# Nanobody replacements against a CXXX repeat peptide modification system protein

The target is a CXXX repeat peptide modification system protein from Ruminiclostridium herbifermentans.

Target sequence: MKEFIGKVTEEEKNEMLNLHKKKMGLEELPSRLDSIGLSDITKNIVLEKIILESQKVKADVQAWWNRMFEKYNWKKEEGKACHINFETREIFFD

Starting nanobody, numbered sequentially along the chain: QVQLQESGGGLVQAGGSLRLSCAASGNIFRLNDMGWYRQAPGKEREFVAGITYDGSTDYADSVKGRFTISRDNAKNTVYLQMNSLKPEDTAVYYCAVISGYLGGGIYFVDYWGQGTQVTVSS

The two are predicted to dock like this:
């Protein structure tokens, strides 16, 4: 059952939404590589770059969550998943 | 975008074993950290096991030594091998895409699966 924690500003929500969109875009790229008919060597080089960019986005997502928990002084609860509703800007534990 | 489909749940006697599978759609599996959570009746959902995109694992204390998480990037599938099952392991098990780690055992989840029921009879 979801536990409401708090709410972020529109600007803060947009920051995470942009990171989410970048993540989704990177997630679609491997299938596009498969459809283009590149050599195996070229595919592996591009895939390595996609993985590196994905890890940069994950770091930015991590940093965003750290900033929100610090700014709003939300209580950390071990073993629970945390997520945002982009429509309402609300933050929940599951 | 990402859809997660769990399978392998069922009824098993205490001391038995089950293997859960979670297939991810969208050709993005190898980019993501994955995890398993569970929710028993009347309880809050809790972390069970996690595996990073490059294979490092983490486990809740209650399952260490009995459960093993693994991944097969060629099949876009994460597995949870559950051995020495106990009645307290009875729960709905959820596959998850993990987007981050706050510290203190808190993981941020992007996507949840639909869940698969595991029932361990005594």

Every structure and binding effect described here was predicted by computer, and none was measured.

## Step 1: R30Q/D33E/Y111I

R30Q/D33E/Y111I ranked lower than the starting nanobody, which remained the parent sequence. In the parent, Arg30 of CDR1 rested against target Leu47, Asp33 formed a salt bridge with target Lys58, and Tyr111 of CDR3 grazed target Met24. Glutamate keeps aspartate's charge but reaches farther, which may have strained the salt bridge. The variant could not be placed reliably, however, so the cause stayed open.

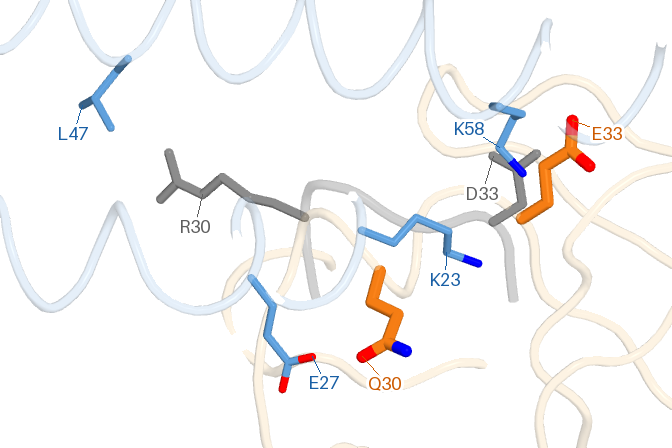
D33E and R30Q near target Lys23, Glu27, Leu47 and Lys58, with old side chains gray, new ones orange and target residues blue. Here and below, any dashes link polar atoms that lie close in one sampled model; only those that persist from model to model count as bonds in the text.

## Step 2: Y53W/Y101L/Y107F/F108G

With Y53W/Y101L/Y107F/F108G, binding was predicted to be weaker, and the parent sequence was kept. Tyr53 of CDR2 had lain against target Ile51 and Gln55. In CDR3, the Tyr101 backbone had hydrogen-bonded to target Gln62, Tyr107 had made only light contact, and Phe108 had nestled against target Trp65, Phe69 and Cys82. No dependable pose emerged. Stripping the ring from that hydrophobic patch was a plausible cause, though it was not tested alone.

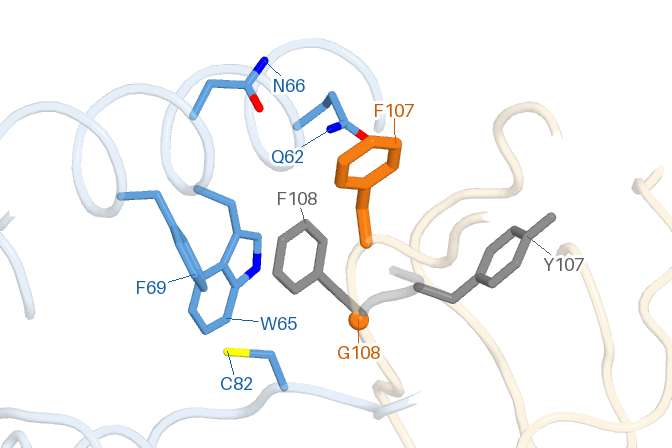
Y107F and F108G laid onto the parent's pose, near target Trp65, Phe69 and Cys82.

## Step 3: I28M/R30E/G105I/D110V

The I28M/R30E/G105I/D110V variant ranked lower and was set aside. The parent's Ile28 and Arg30 contacted target Glu27 and Leu47, respectively, while Gly105 skimmed a target loop and Asp110 paired with target Lys23. Valine cannot form that salt bridge, and Glu30 reversed a charge. Either might have hurt, but the variant's position was too uncertain to tell.

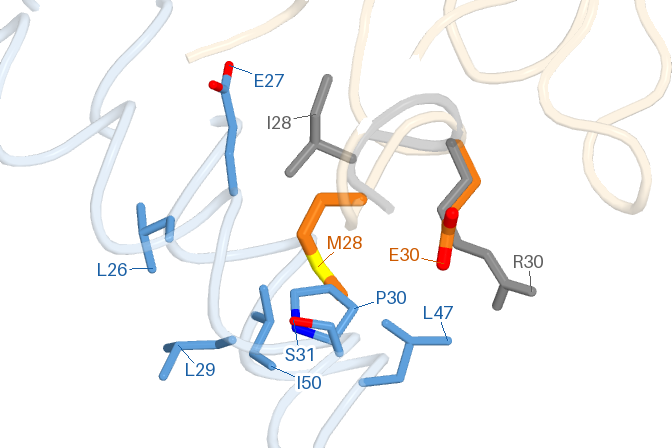
I28M and R30E laid onto the parent's pose, near target Glu27, Pro30 and Leu47.

## Step 4: I106G

I106G left the ranking essentially unchanged and was not adopted. Ile106 of CDR3 had leaned on target loop residues Lys76, Glu77 and Glu78, whereas glycine only brushed Gly79. The nanobody's Leu102 gained a backbone hydrogen bond to target Lys76 and lost contact with Asn66. The isoleucine apparently contributed little against this charged loop, or the new bond offset its loss.

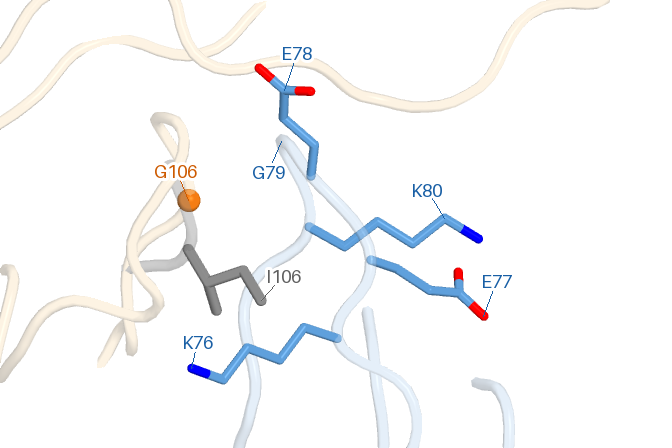
I106G beside the target loop from Lys76 to Lys80.

## Step 5: N27D/G104L

N27D/G104L was predicted to bind more tightly and became the parent sequence. In CDR1, Asp27 settled against target Pro30, which asparagine had only grazed. In CDR3, Gly104 had scarcely reached target Glu78, but leucine packed against Lys76 and Glu78 and formed a backbone-to-backbone hydrogen bond with Gly79. Charged side chains have hydrocarbon stems, which may explain why leucine fitted there.

Elsewhere, framework Arg45 gained a salt bridge with target Asp94, and Tyr53 traded packing on target Ile51 for a hydrogen bond to Gln55. The nanobody's Leu102 left target Asn66. Neither replacement could be credited separately.

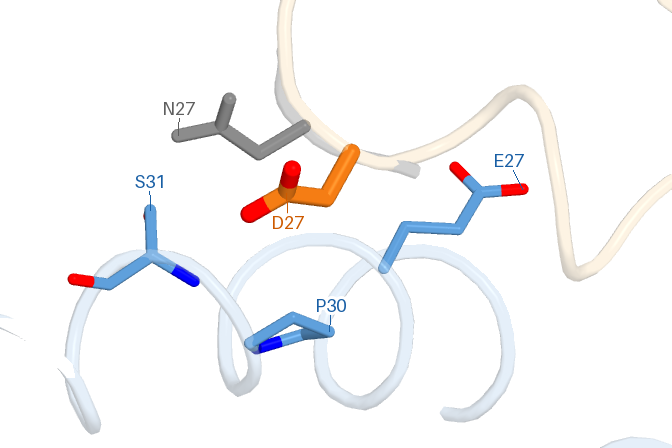
N27D beside target Glu27, Pro30 and Ser31.

## Step 6: Y101L/G105R/Y107N/F108G

Y101L/G105R/Y107N/F108G ranked far lower, leaving the parent sequence in place. The parent's Tyr101 and Tyr107 used their backbones to bond with target Gln62 and Cys82, respectively. Gly105 lay at the edge of the target loop, and Phe108 still covered the patch around target Trp65. The variant had no trustworthy pose. Losing so much aromatic surface from CDR3 may have disrupted both packing and loop shape.

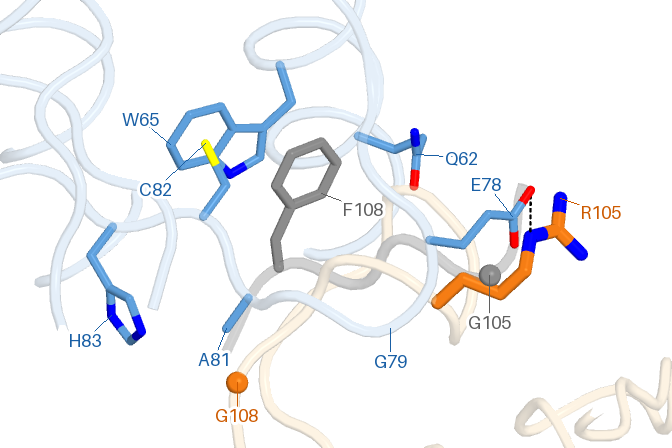
G105R and F108G near target Trp65, Glu78, Gly79 and Cys82.

## Step 7: R30I/D58N/I106T/Y111R

R30I/D58N/I106T/Y111R ranked higher, and the whole set was carried forward. Where Ile106 had simply leaned on the target loop, threonine hydrogen-bonded to the backbone of Glu77 and Gly79 and packed against Lys80. A small hydroxyl-bearing side chain is well suited to exposed backbone.

Tyr111 had packed against and hydrogen-bonded to target His20. Arginine instead met Met24 and formed a salt bridge with target Glu27, despite the like charge of nearby Lys23. Ile30 lightly touched target Leu47, with which Arg30 no longer had steady contact, and position 58 of CDR2 made no consistent contact before or after. The new polar bonds were the likeliest source of the gain.

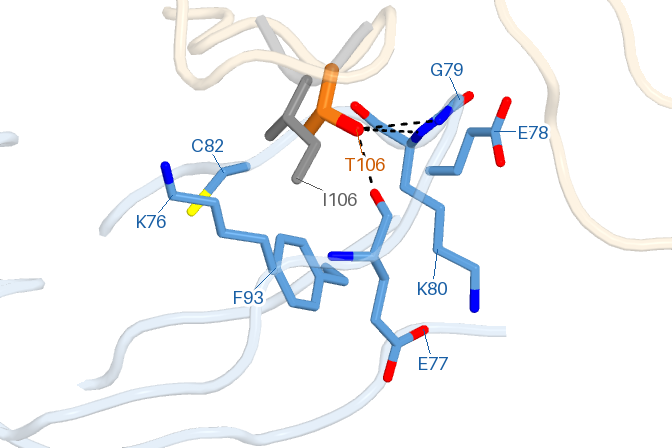
I106T among target Glu77, Gly79, Lys80 and Phe93.

## Step 8: I28L/Y53N/L104H/F108Y

Predicted binding weakened with I28L/Y53N/L104H/F108Y, so the parent sequence stood. The nanobody's residue 28 shifted from target Glu27 to Pro30, and Asn53 gave up tyrosine's packing on Gln55, only just reaching Lys58. His104 touched target Lys76 but lacked leucine's contact with Glu78 and backbone bond to Gly79. Tyr108 kept target Trp65 and Cys82 but lost Phe69, perhaps because a hydroxyl suited that nonpolar patch poorly.

The nanobody's Leu31 and Arg111 also lost some packing, while framework Phe47 gained contact with target Gly79. The cost may have been spread over several sites.

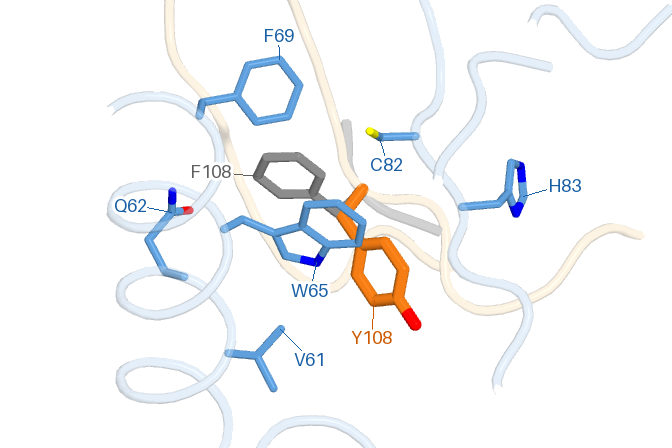
F108Y beside target Trp65, Phe69 and Cys82.

## Step 9: S99G/L104Y/G105N/T106Y

S99G/L104Y/G105N/T106Y ranked much lower, with no reliable pose, and was dropped. The parent's Ser99 and Gly105 made only glancing contacts, but Leu104 and Thr106 both hydrogen-bonded to the backbone of the target loop. Bulky tyrosines may have crowded this close fit.

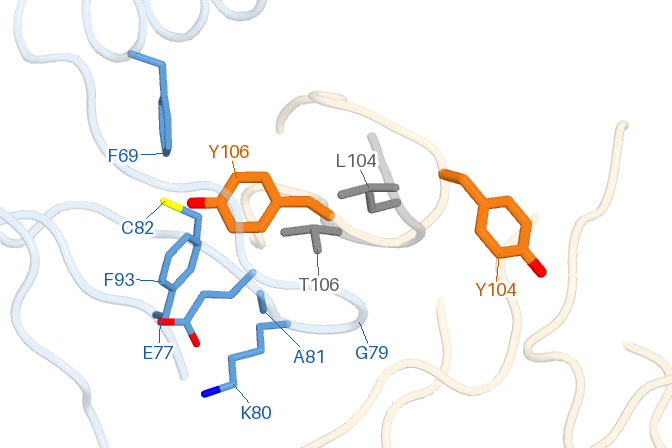
T106Y and L104Y laid onto the parent's pose, near target Glu77, Gly79, Lys80 and Phe93.

## Step 10: T106I

The reversion T106I was predicted to bind far more weakly, and threonine was retained. Thr106 had bonded to the backbone of target Glu77 and Gly79, while the variant could not be positioned with confidence. Isoleucine is also branched but lacks the hydroxyl, suggesting that those bonds mattered. Earlier parents had tolerated isoleucine, so the need for threonine probably depended on the other replacements made in step 7.

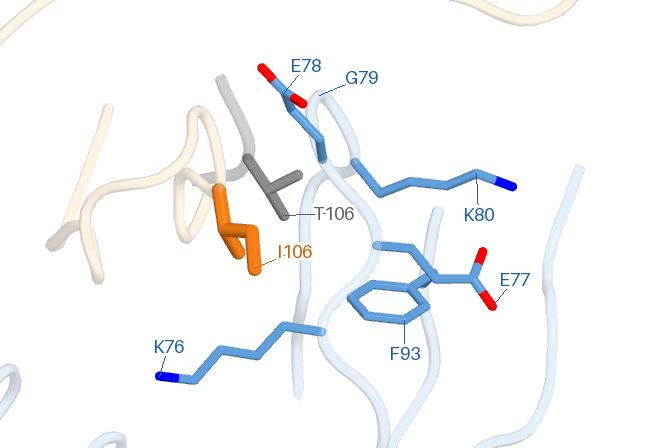
T106I beside target Glu77, Gly79 and Lys80.

## Step 11: D110P

D110P fell far below the parent sequence in the ranking and was discarded. Asp110 of CDR3 had packed against target His20 and formed a salt bridge with Lys23. Proline removes the charge and restricts the backbone, and either effect could explain why no convincing pose was found.

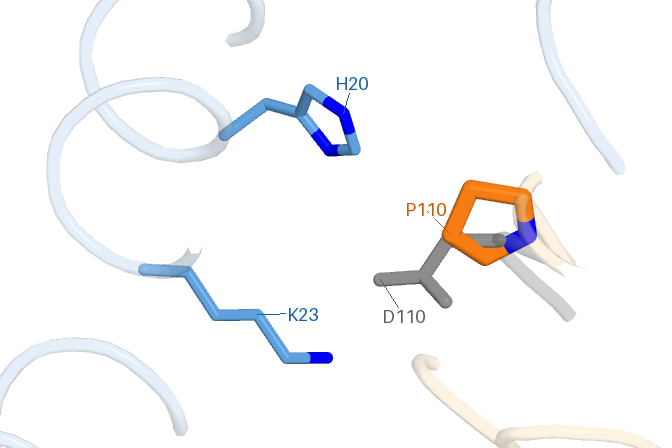
D110P laid onto the parent's pose, beside target His20 and Lys23.

## Step 12: G105R

G105R ranked far higher and gave a new parent sequence. Like glycine before it, Arg105 only skimmed target Gly79 and Lys80, so its own contacts did not explain the gain. Elsewhere, Asp27 gained a hydrogen bond to the backbone of target Ser31, and framework Tyr37 packed against target Lys80 and bonded to its backbone.

Replacing glycine may have stiffened CDR3, or the positive charge may have complemented target Glu77 and Glu78 at a distance. The same replacement had appeared in step 6, where the accompanying changes or the different parent presumably masked its benefit.

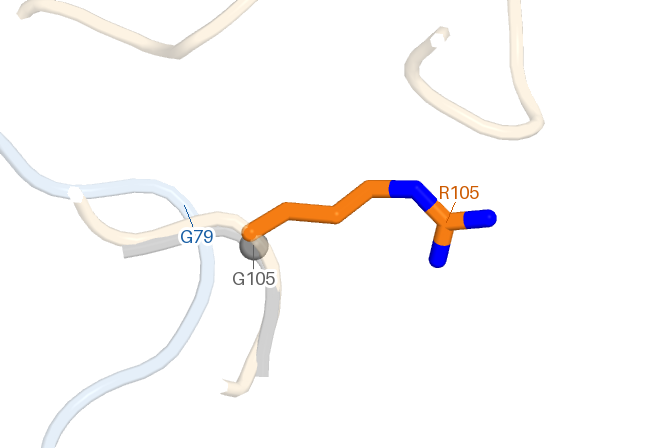
G105R beside target Gly79.

## Step 13: Y101D/F108A/V109I

Y101D/F108A/V109I was predicted to bind much more weakly and was not kept. Besides the Tyr101 backbone bond to target Gln62 and the Phe108 packing around target Trp65, the parent had Val109 lying against target Ala81 and His83, with backbone bonds to Cys82 and His83. The variant's placement was unreliable. Alanine is too small to replace a phenyl ring, although the other replacements could also have been responsible.

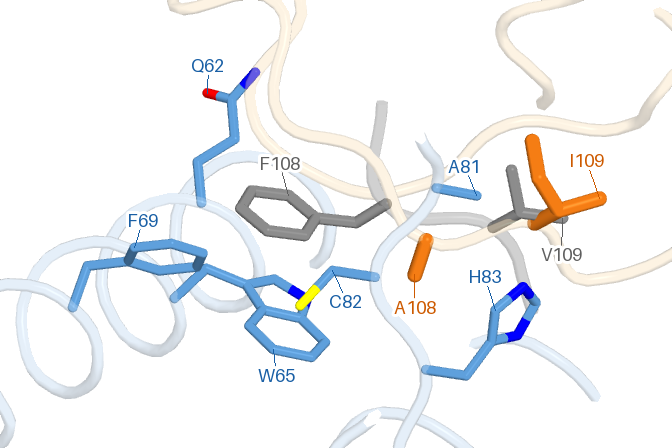
F108A and V109I near target Trp65, Phe69, Ala81, Cys82 and His83.

## Step 14: Y101D

On its own, Y101D also ranked far lower, and the parent sequence stayed. Asp101 preserved the backbone hydrogen bond to target Gln62, yet packing vanished elsewhere: Tyr37 from target Lys80, Arg45 from target Asp94 and Leu102 from target Phe93. The tyrosine may have supported the shape of CDR3, or the added charge may have been unwelcome. This replacement could have accounted for step 13 by itself.

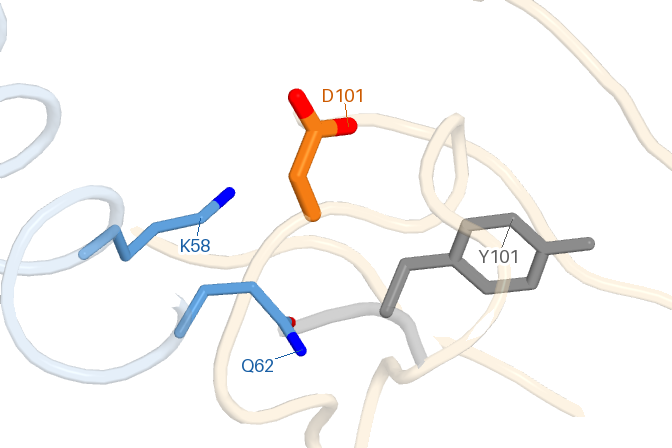
Y101D near target Lys58 and Gln62, with the parent laid onto the variant's pose.

## Step 15: L31V/S99G/L104N

A large drop in ranking followed L31V/S99G/L104N, which was rejected. Leu31 of CDR1 had spanned target Glu27, Ile50, Ile51 and Ser54, but the shorter valine reached only Ser54. Gly99 made even less contact than serine, and Asn104 kept target Glu78 but lost the backbone bond to Gly79.

The nanobody's Tyr37 and Leu102 also let go of target Lys80 and Phe93, respectively, and Asp110 came near the like-charged target Glu27. Giving up both leucines probably loosened separate parts of the interface.

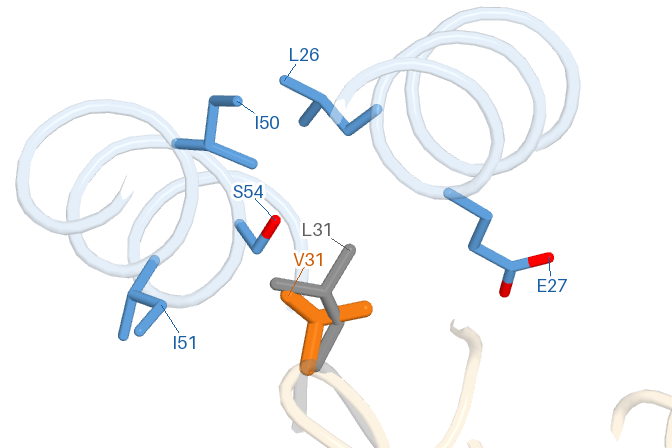
L31V beside target Glu27, Ile50, Ile51 and Ser54.

## Step 16: I30T/Y53L/R105K

I30T/Y53L/R105K was predicted to bind more tightly and was adopted. Thr30 lost isoleucine's packing on target Leu47, and Leu53 gave up tyrosine's hydrogen bond and packing with Gln55, merely grazing Lys58. Lys105 kept arginine's charge and its light contact with the target loop.

The nanobody's Thr106 gained packing on target Phe93, while Asp27 lost its bond to target Ser31 and Leu31 left target Ile50. With mostly losses on view, the contacts did not explain the improvement.

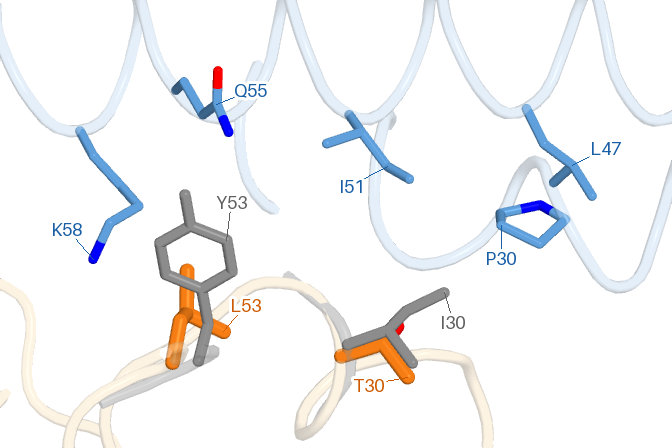
Y53L and I30T near target Leu47, Ile51, Gln55 and Lys58.

## The resulting nanobody

The best design came from step 16 and carried N27D/R30T/Y53L/D58N/G104L/G105K/I106T/Y111R relative to the start. It ranked far higher than the starting nanobody, and its interface was predicted with confidence.

Final sequence: QVQLQESGGGLVQAGGSLRLSCAASGDIFTLNDMGWYRQAPGKEREFVAGITLDGSTNYADSVKGRFTISRDNAKNTVYLQMNSLKPEDTAVYYCAVISGYLGLKTYFVDRWGQGTQVTVSS

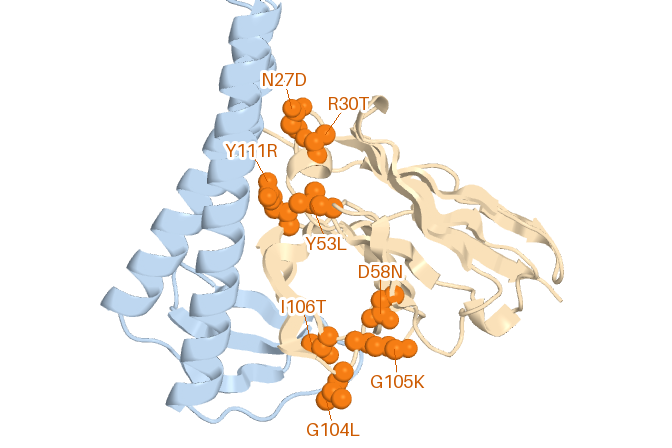
The final complex, with the target pale blue, the nanobody pale orange and side chains that differ from the start as orange spheres.

## What the predictions favor

The predictions favored a CDR3 that followed the target backbone from Glu77 to His83, hydrogen-bonding through nanobody positions 104, 106, 107 and 109. Single replacements gave the clearest preferences: threonine over isoleucine at 106 in the later background, arginine over glycine at 105, tyrosine over aspartate at 101, and aspartate over proline at 110. Lysine also served at 105.

Hydrophobic packing came from Phe108 against target Trp65, Phe69 and Cys82, from Leu102 and Leu104 along the target loop, and from Leu31 against target Leu26 and Ile51. Every variant that gave up Phe108, Leu104 or Leu31 ranked lower, though always alongside other replacements.

Complementary charges surrounded this core. The nanobody's Asp33, Glu44, Arg45, Asp110 and Arg111 paired with target Lys58, Lys80, Asp94, Lys23 and Glu27, respectively, while positions 30 and 53 appeared more forgiving. The predictions argued against shrinking the hydrophobic anchors, putting bulky rings at 104 and 106, introducing an acid at 101, or replacing Asp110 with an uncharged residue.